Substitutions in a nanobody modelled against a peptidylprolyl isomerase

The starting design was a 112-residue nanobody that sat against the loops, strands and helices of a peptidylprolyl isomerase.

Target: MFRTSITRIARFNQLTPSISTIRPFSQTVARMTIPSLPGLQVEVTQEGSGVETKRGDTIDVHYTGTLTDGKKFDSSRDRNSPLTFTVGSGQVIKGWDEGLLGMKVGEKRILTIAPALGYGARGVGGVIPPNATLIFDTELVAIK

Starting nanobody: EVQLVESGGGLVQAGGSLRLSCVASGIDISPWPTAWYRQPPGNERDWVATIFNDIITYADSVKGRFTVSRDNAKNTLYLQMNSLEPEDTATYYCWDAGYKIWGQGTLVTVSS

Backbone model:
């Protein structure tokens, strides 16, 4: 049970046949901030199904990475090829290794990653400036 | 073990060319940015070029003279250096942004 800033997830309650009124608005997944490391914000924007990712899983992820000013620096969708890697193993930046755990196939998350969990003061020359906060719009495509 | 190994450095006369290689083992370099940096004697490590998927960028000082490429089947990053000048003298390092690791470097000396 999370004791901090949990955005409420609302679902239709259809437990008995007594309710005939359709709610005036479709409930979408409310922004749900998952507790994580300091400097990592994880927001679930679309539910998935099935088993959850765990450390050591090989997974396929689609993503679009942007800086805080909105500038895109990379997207697997531009290549029509998801990124395949082993999560929780140090193959990717720390923000991904932690932010993509507990994720179900078809789930989408926005990861907001402080520099210490990304590329730090060095950045990536020509692509990511020093001390950049990174925003990744991610989708879990498969667990292999 | 995860490592990057640079090679191809050496002594070359100004105006000459050299091709550096960086072979990765224990990791796949294709998913993340890979880059060349250089450290001139007694100076800070400077960025040279980055390849990230289809995005290729160069420092202004090397544009038009240096070309970075990657052979994913060989897990190898290359730096073709043409029209070399004495100021290109440095130890050249490859960098993998996924693991945030460096190679050990290869020395390039450009003589007048």
């Amino acid at each position: 049970m999370f004791r901090t800033s949990i955005t409420r997830i609302a679902r239709f309650n259809q437990l008995t046949p007594s309710i005939s009124t359709i709610r005036p608005f479709s409930q979408t997944v409310a922004r749900m901030t998952i507790p994580s490391l300091p400097g990592l914000q994880v927001e679930v924007t679309q539910e998935g199904s099935g088993v959850e990712t765990k450390r050591g899983d090989t997974i396929d992820v689609h993503y679009t990475g942007t800086l805080t000013d909105g500038k895109k620096f990379d997207s697997s969708r531009d290549r029509n090829s998801p990124l395949t890697f082993t999560v929780g193993s140090g193959q990717v930046i720390k923000g991904w290794d932690e932010g993509l755990l507990g994720m179900k196939v078809g789930e989408k998350r926005i990861l907001t990653i402080a520099p210490a969990l990304g590329y730090g003061a060095r950045g990536v020359g020509g692509v990511i400036p020093p001390n950049a906060t990174l925003i990744f719009d991610t989708e879990l495509v498969a667990i292999k | 073990e995860v490592q990057l190994v640079e090679s191809g450095g050496g002594l070359v006369q100004a105006g000459g060319s050299l091709r550096l290689s960086c072979v990765a083992s224990g990791i796949d370099i294709s998913p993340w940015p890979t880059a060349w940096y250089r450290q001139p004697p007694g100076n800070e490590r400077d960025w040279v070029a980055t390849i990230f998927n289809d995005i290729i960028t160069y420092a202004d000082s090397v544009k038009g003279r240096f070309t970075v490429s990657r052979d994913n089947a060989k897990n190898t990053l290359y730096l073709q250096m043409n029209s070399l000048e004495p100021e290109d003298t440095a130890t050249y390092y490859c960098w993998d942004a996924g693991y945030k690791i460096w190679g050990q470097g290869t020395l390039v000396t450009v003589s007048s």

Numbering is sequential along each chain, not by an antibody scheme. In the binder's CDR1, Pro31 and Trp32 lay on target Leu83, with Trp32 also reaching Val92, Trp96 and Tyr119. In CDR2, Phe52 covered target Phe73, Asp74 and Val127, while CDR3 spanned target Gly90, Gln91, Tyr119 and Arg122. Binder Tyr37, Trp47 and Thr50 hydrogen-bonded to the backbone of target Gly125.

All structures and outcomes were computed by comparing modelled complexes, not measured. Each round made substitutions in the parent, the best design up to that point.

Round 1. In silico, p.Pro33Leu/p.Tyr99Gly lowered the expected affinity. In the parent, binder Pro33 had rested on target Val124, and Tyr99 on target Gly90 and Gln91. The variant could not be placed reliably. Removing a proline and adding a glycine may have loosened both loops, but the effects were not separated. The starting design remained the parent.

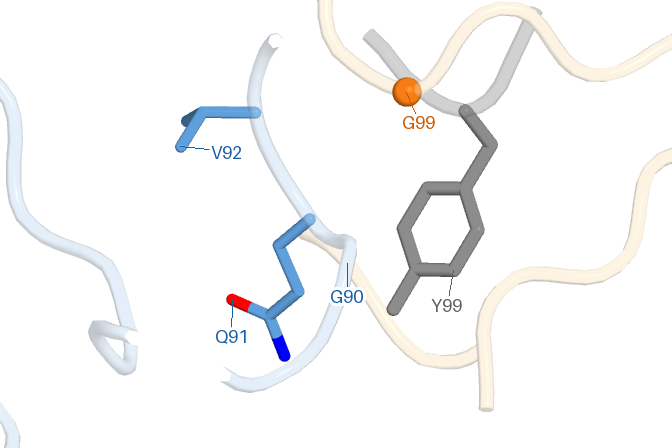
The p.Tyr99Gly substitution beside target Gly90, Gln91 and Val92, with the old side chain gray, the new orange and target residues blue. In every panel, a dashed line is a polar contact in that particular model; the text counts only contacts that most of the models share.

Round 2. The effect of p.Pro31Val was predicted to be unfavorable for binding, and it was dropped. The CDR1 proline had lain against target Leu83, whereas the variant had no dependable pose. Valine is similarly small and nonpolar, so the loop may have missed the shape or backbone restraint of proline's ring.

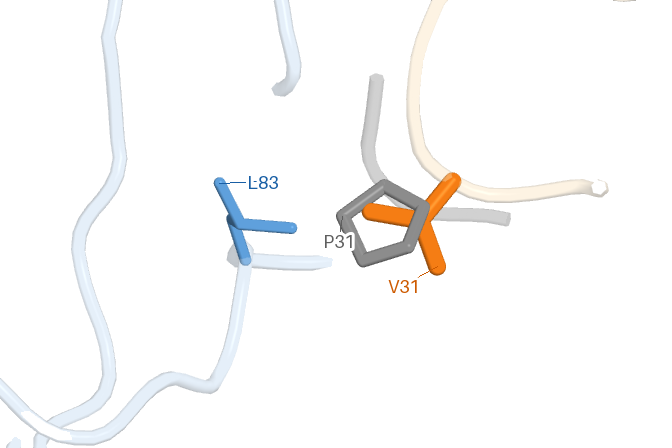
The p.Pro31Val substitution beside target Leu83.

Round 3. On computation, p.Ile55Thr seemed neutral for binding, and the parent stood. The CDR2 isoleucine had only grazed target Phe73, and the more polar threonine made no lasting contact. Binder Tyr37 also lost its hydrogen bond to target Gly125, suggesting that neither interaction contributed much.

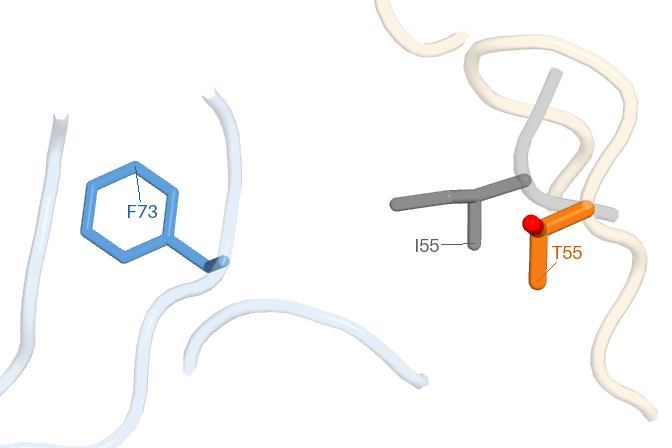
The p.Ile55Thr substitution beside target Phe73.

Round 4. With p.Phe52Val/p.Tyr99Gly, predicted binding stayed where it was, as did the parent. Binder Val52 kept contact with target Asp74 but gave up Phe73 and Val127, and Gly99 merely brushed target Gly90 and Gln91. The contacts did not explain why losing two rings cost so little. Since Gly99 was tolerated here, suspicion for round 1 shifted toward Leu33.

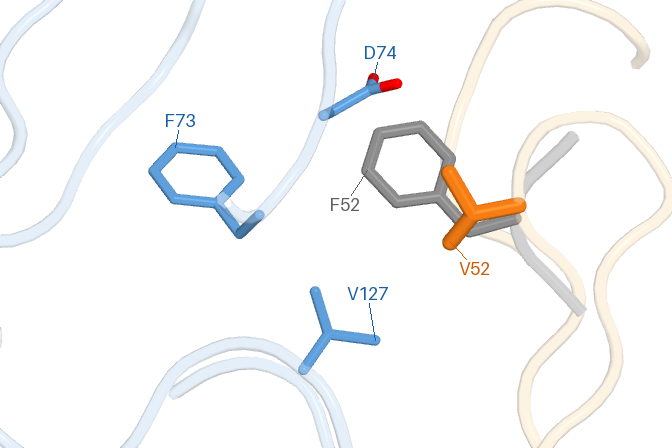
The p.Phe52Val substitution beside target Phe73, Asp74 and Val127.

Round 5. As for p.Pro31Met/p.Thr57Ala, the variant was expected to bind about as well as before and was not retained. The flexible methionine lay on target Gln91 instead of Leu83, and Ala57 settled on target Gly126, which threonine had only skimmed. These gains may have offset the loss of binder Trp32's contact with target Trp96, Phe52's with Val127, and Tyr37's hydrogen bond.

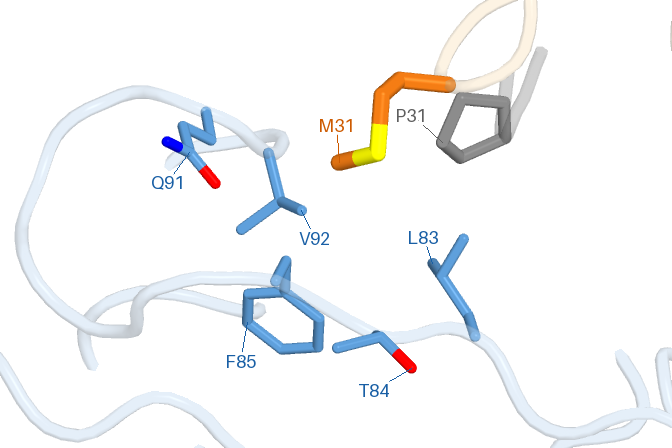
The p.Pro31Met substitution among target Leu83, Gln91 and Val92.

Round 6. By the model's reckoning, p.Thr50Arg/p.Tyr99Leu was a weaker binder than the parent, which was kept. Binder Thr50 had hydrogen-bonded to the target Gly125 backbone and leaned on Val127. A long, charged arginine might crowd that loop, although the simultaneous removal of the Tyr99 ring from target Gly90 and Gln91 could have contributed. No trustworthy pose emerged to settle the matter.

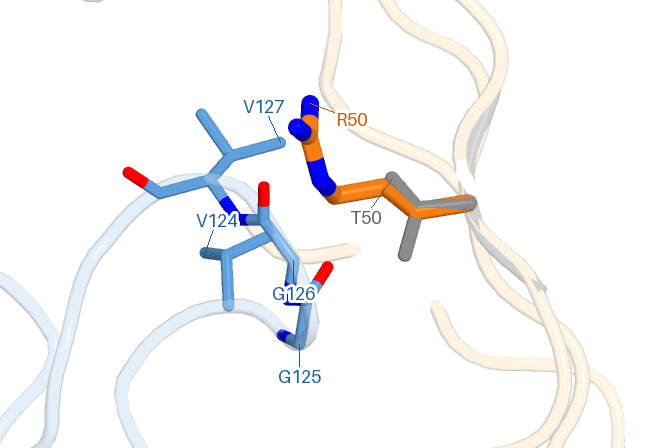
The p.Thr50Arg substitution, laid onto the parent's pose, beside target Val124, Gly125, Gly126 and Val127.

Round 7. In silico, p.Asp28Thr/p.Tyr99Arg raised the expected affinity and became the parent. Binder position 28 had no stable target contact before or after. Arg99 preserved tyrosine's packing on target Gly90 and Gln91 and added a hydrogen bond to the Gly90 backbone, while binder Tyr37 again lost its bond. Arginine's long donor side chain suits exposed backbone carbonyls, making it the likelier contributor, though it was not tested alone.

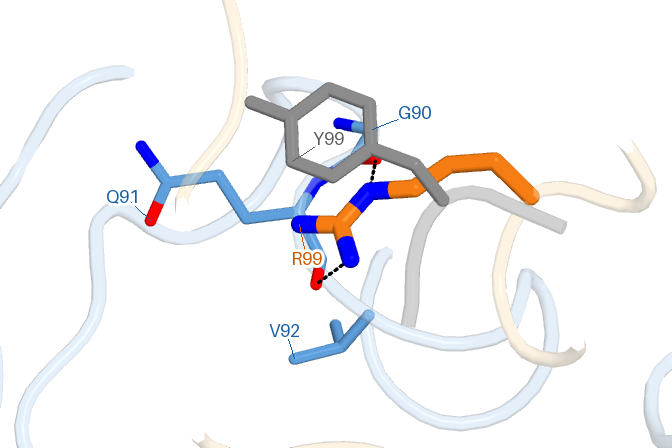
The p.Tyr99Arg substitution beside target Gly90, Gln91 and Val92.

Round 8. The computed effect of p.Pro31Val/p.Trp32Tyr was unfavorable for binding, and both were discarded. Binder Trp32 had contacted target Leu83, Val92, Trp96 and Phe136 and hydrogen-bonded to the Gln91 backbone. Tyr32 instead bonded to the target backbone at Gly90 and Val92 and lay along Gln91 to Ile93. Val31 moved off target Leu83 onto Gln91 and Val92, and binder Arg99 stopped packing on Gly90. Valine had already fared poorly alone, so tyrosine was not necessarily responsible.

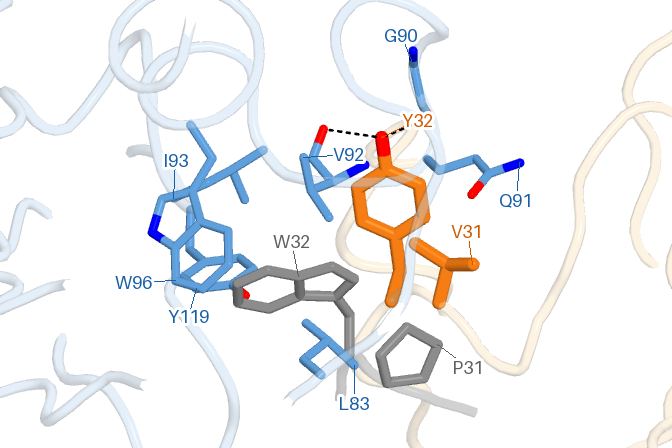
The p.Pro31Val/p.Trp32Tyr substitutions among target Leu83, Gly90, Gln91, Val92, Ile93 and Trp96.

Round 9. In the model, p.Phe52Leu seemed to hurt binding and was rejected. Leucine held target Asp74 and Val127 but lost Phe73, and binder Arg99 let go of target Gly90. New contacts from binder Trp95 and Ala97 to target Tyr119 did not compensate. The missing aromatic contact was an incomplete explanation, since Val52 had also lacked it in round 4.

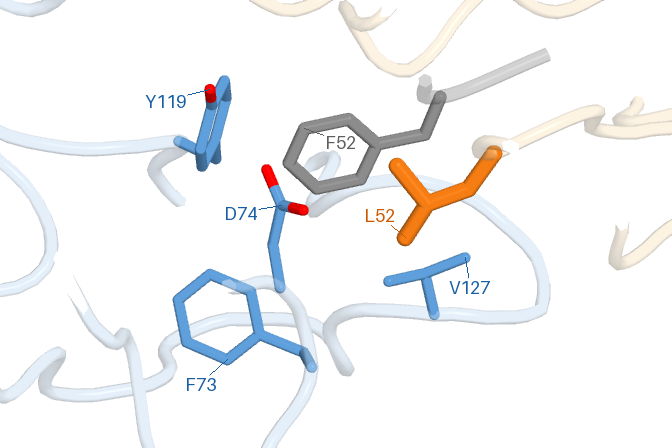
The p.Phe52Leu substitution beside target Phe73, Asp74 and Val127.

Round 10. With p.Trp32Leu, predicted binding got better, and the variant became the parent. Leucine retained only target Val92, giving up Leu83, Trp96, Phe136 and the hydrogen bond to Gln91. Binder Arg99 also lost its packing on target Gly90. These losses could not account for the gain, though a smaller nonpolar side chain may have fitted the hydrophobic patch with less strain.

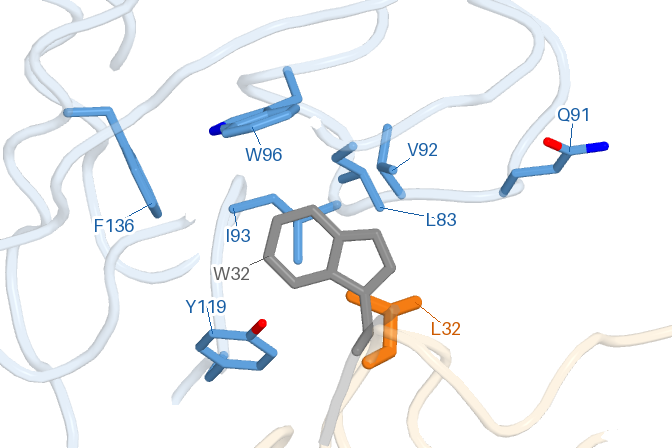
The p.Trp32Leu substitution among target Leu83, Gln91, Val92, Trp96 and Phe136.

Round 11. As for p.Asp54Gly, the variant was predicted to bind far worse and was abandoned. The CDR2 aspartate had lain against target Arg79, where glycine made no persistent contact. Binder Asn53 also left Arg79, and Arg99 lost its hydrogen bond to target Gly90. Removing a negative charge beside an arginine, perhaps while loosening the loop, was a plausible cause.

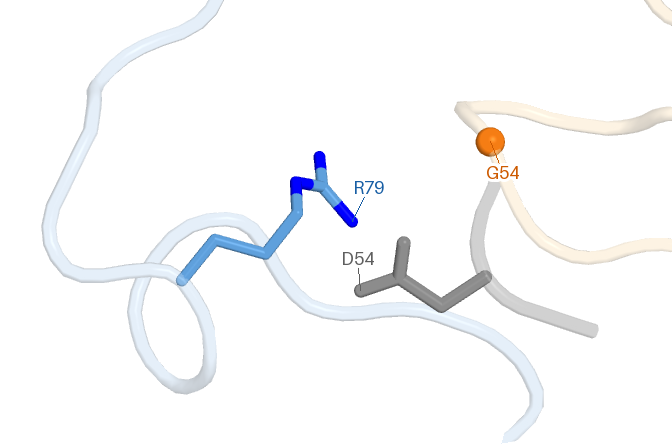
The p.Asp54Gly substitution beside target Arg79.

Round 12. By the model's reckoning, p.Asn53Gly/p.Lys100Asp bound more strongly than the parent, which it replaced. Binder Asn53 had hydrogen-bonded to target Asp74 and rested on Arg79, whereas glycine scarcely reached either. Lys100 had bonded to the target Gly118 backbone and touched Tyr119, whereas Asp100 formed a salt bridge with target Arg122. Binder Leu32 shifted from target Val92 to Leu83, Pro31 gained Arg79, Phe52 gained Tyr119, and Pro33 left Val124. Either charge pairing or this resettling could have helped.

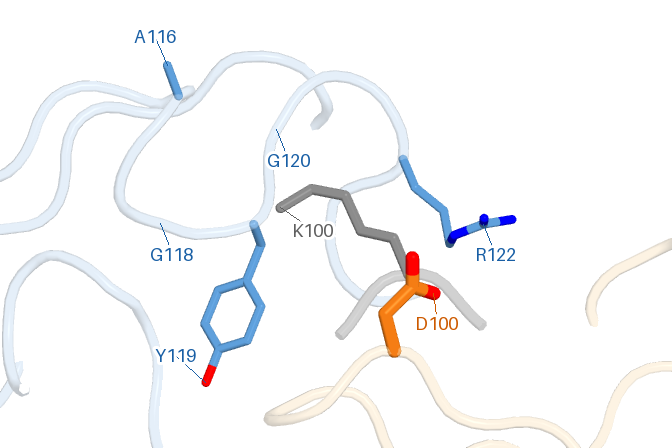
The p.Lys100Asp substitution beside target Gly118, Tyr119 and Arg122.

Round 13. In silico, p.Pro33Asp/p.Ala97Lys sharply lowered the expected affinity and was not adopted. Binder Pro33 and Ala97 had both pressed against target Tyr119, and the variant yielded no reliable pose. Charged groups are costly to strip of water against an aromatic ring, so either replacement might have disrupted this close fit.

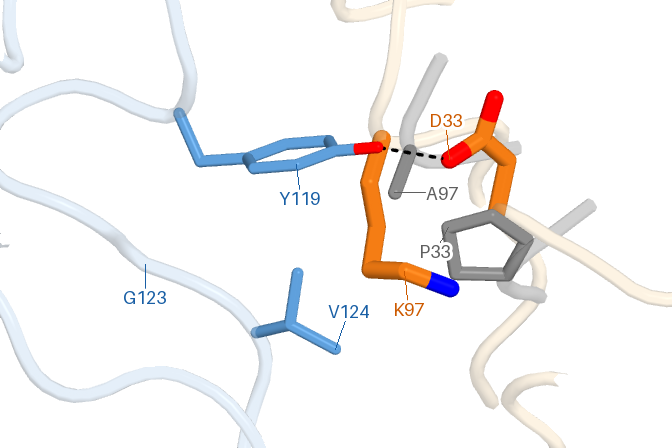
The p.Pro33Asp/p.Ala97Lys substitutions beside target Tyr119, Gly123 and Val124.

Round 14. The predicted effect of p.Phe52Ile/p.Asp100Lys was neutral, leaving the parent unchanged. Binder Ile52 kept target Asp74 and Val127 but lost Phe73, Tyr119, Val124 and Ile128. Lys100 traded the salt bridge to target Arg122 for its former bond to Gly118, and binder Asp54 lost a salt bridge to target Arg79. New packing by binder Pro33 on target Val124 and Thr50 on Val127 may have compensated. Neither salt bridge appeared indispensable.

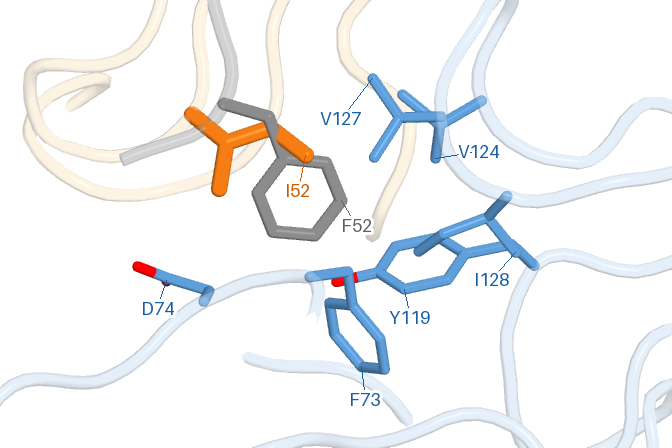
The p.Phe52Ile substitution among target Phe73, Asp74, Tyr119, Val124, Val127 and Ile128.

Round 15. In the model, p.Gly98Ala seemed to help binding, and it was retained. The CDR3 glycine had lightly touched target Val92, Ile93 and Tyr119, and alanine added only a faint contact with Gln91. So small a difference hardly explained the gain, but the methyl group may have steadied the loop.

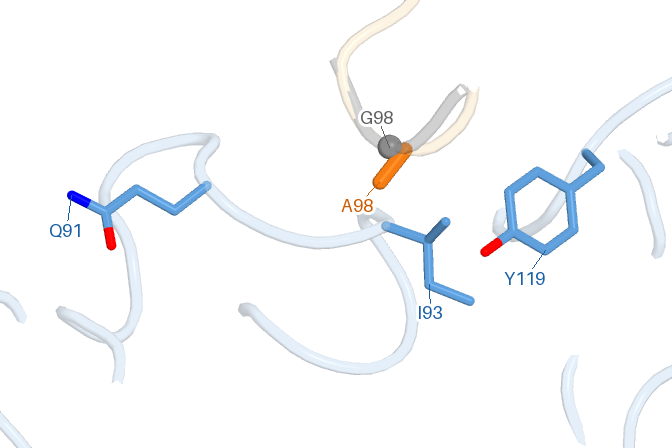
The p.Gly98Ala substitution beside target Gln91, Ile93 and Tyr119.

The best design overall carried p.Asp28Thr/p.Trp32Leu/p.Asn53Gly/p.Gly98Ala/p.Tyr99Arg/p.Lys100Asp. It had a confidently modelled interface and was predicted to bind far better than the starting design.

Final nanobody: EVQLVESGGGLVQAGGSLRLSCVASGITISPLPTAWYRQPPGNERDWVATIFGDIITYADSVKGRFTVSRDNAKNTLYLQMNSLEPEDTATYYCWDAARDIWGQGTLVTVSS

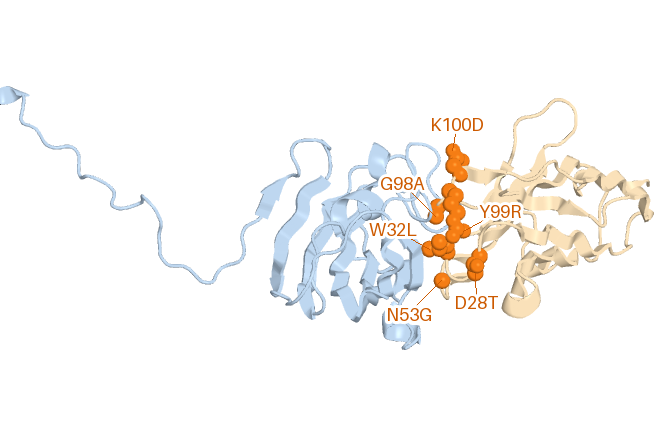
The whole final complex, with the target pale blue, the binder pale orange and side chains that differ from the start as orange spheres.

The predictions favored a compact, nonpolar binder surface, with Pro31 and Leu32 on target Leu83, Pro33 and Ala97 on target Tyr119, and alanine rather than glycine at binder position 98. Binder Phe52 spanned target Phe73, Tyr119 and the Val124 to Ile128 loop, although valine and isoleucine were tolerated there alongside other substitutions. Binder Trp47 and the short, polar Thr50 held the target Gly125 backbone.

Around this core, the favored design set acids against the target's arginines. Binder Asp54, the better supported, paired with Arg79 despite the nearby target Asp78. Binder Asp100 paired with Arg122, against which Trp95 and Trp102 also packed. Binder Arg99 supplied a long hydrogen-bond donor, finally bonding to the target Gln91 backbone.

The predictions argued against binder Val31, Leu52 and especially Gly54, each tested alone. Paired substitutions also cautioned against replacing binder Pro33, placing charges against target Tyr119, or putting arginine at binder position 50. Throughout, more contacts did not reliably mean better predicted binding.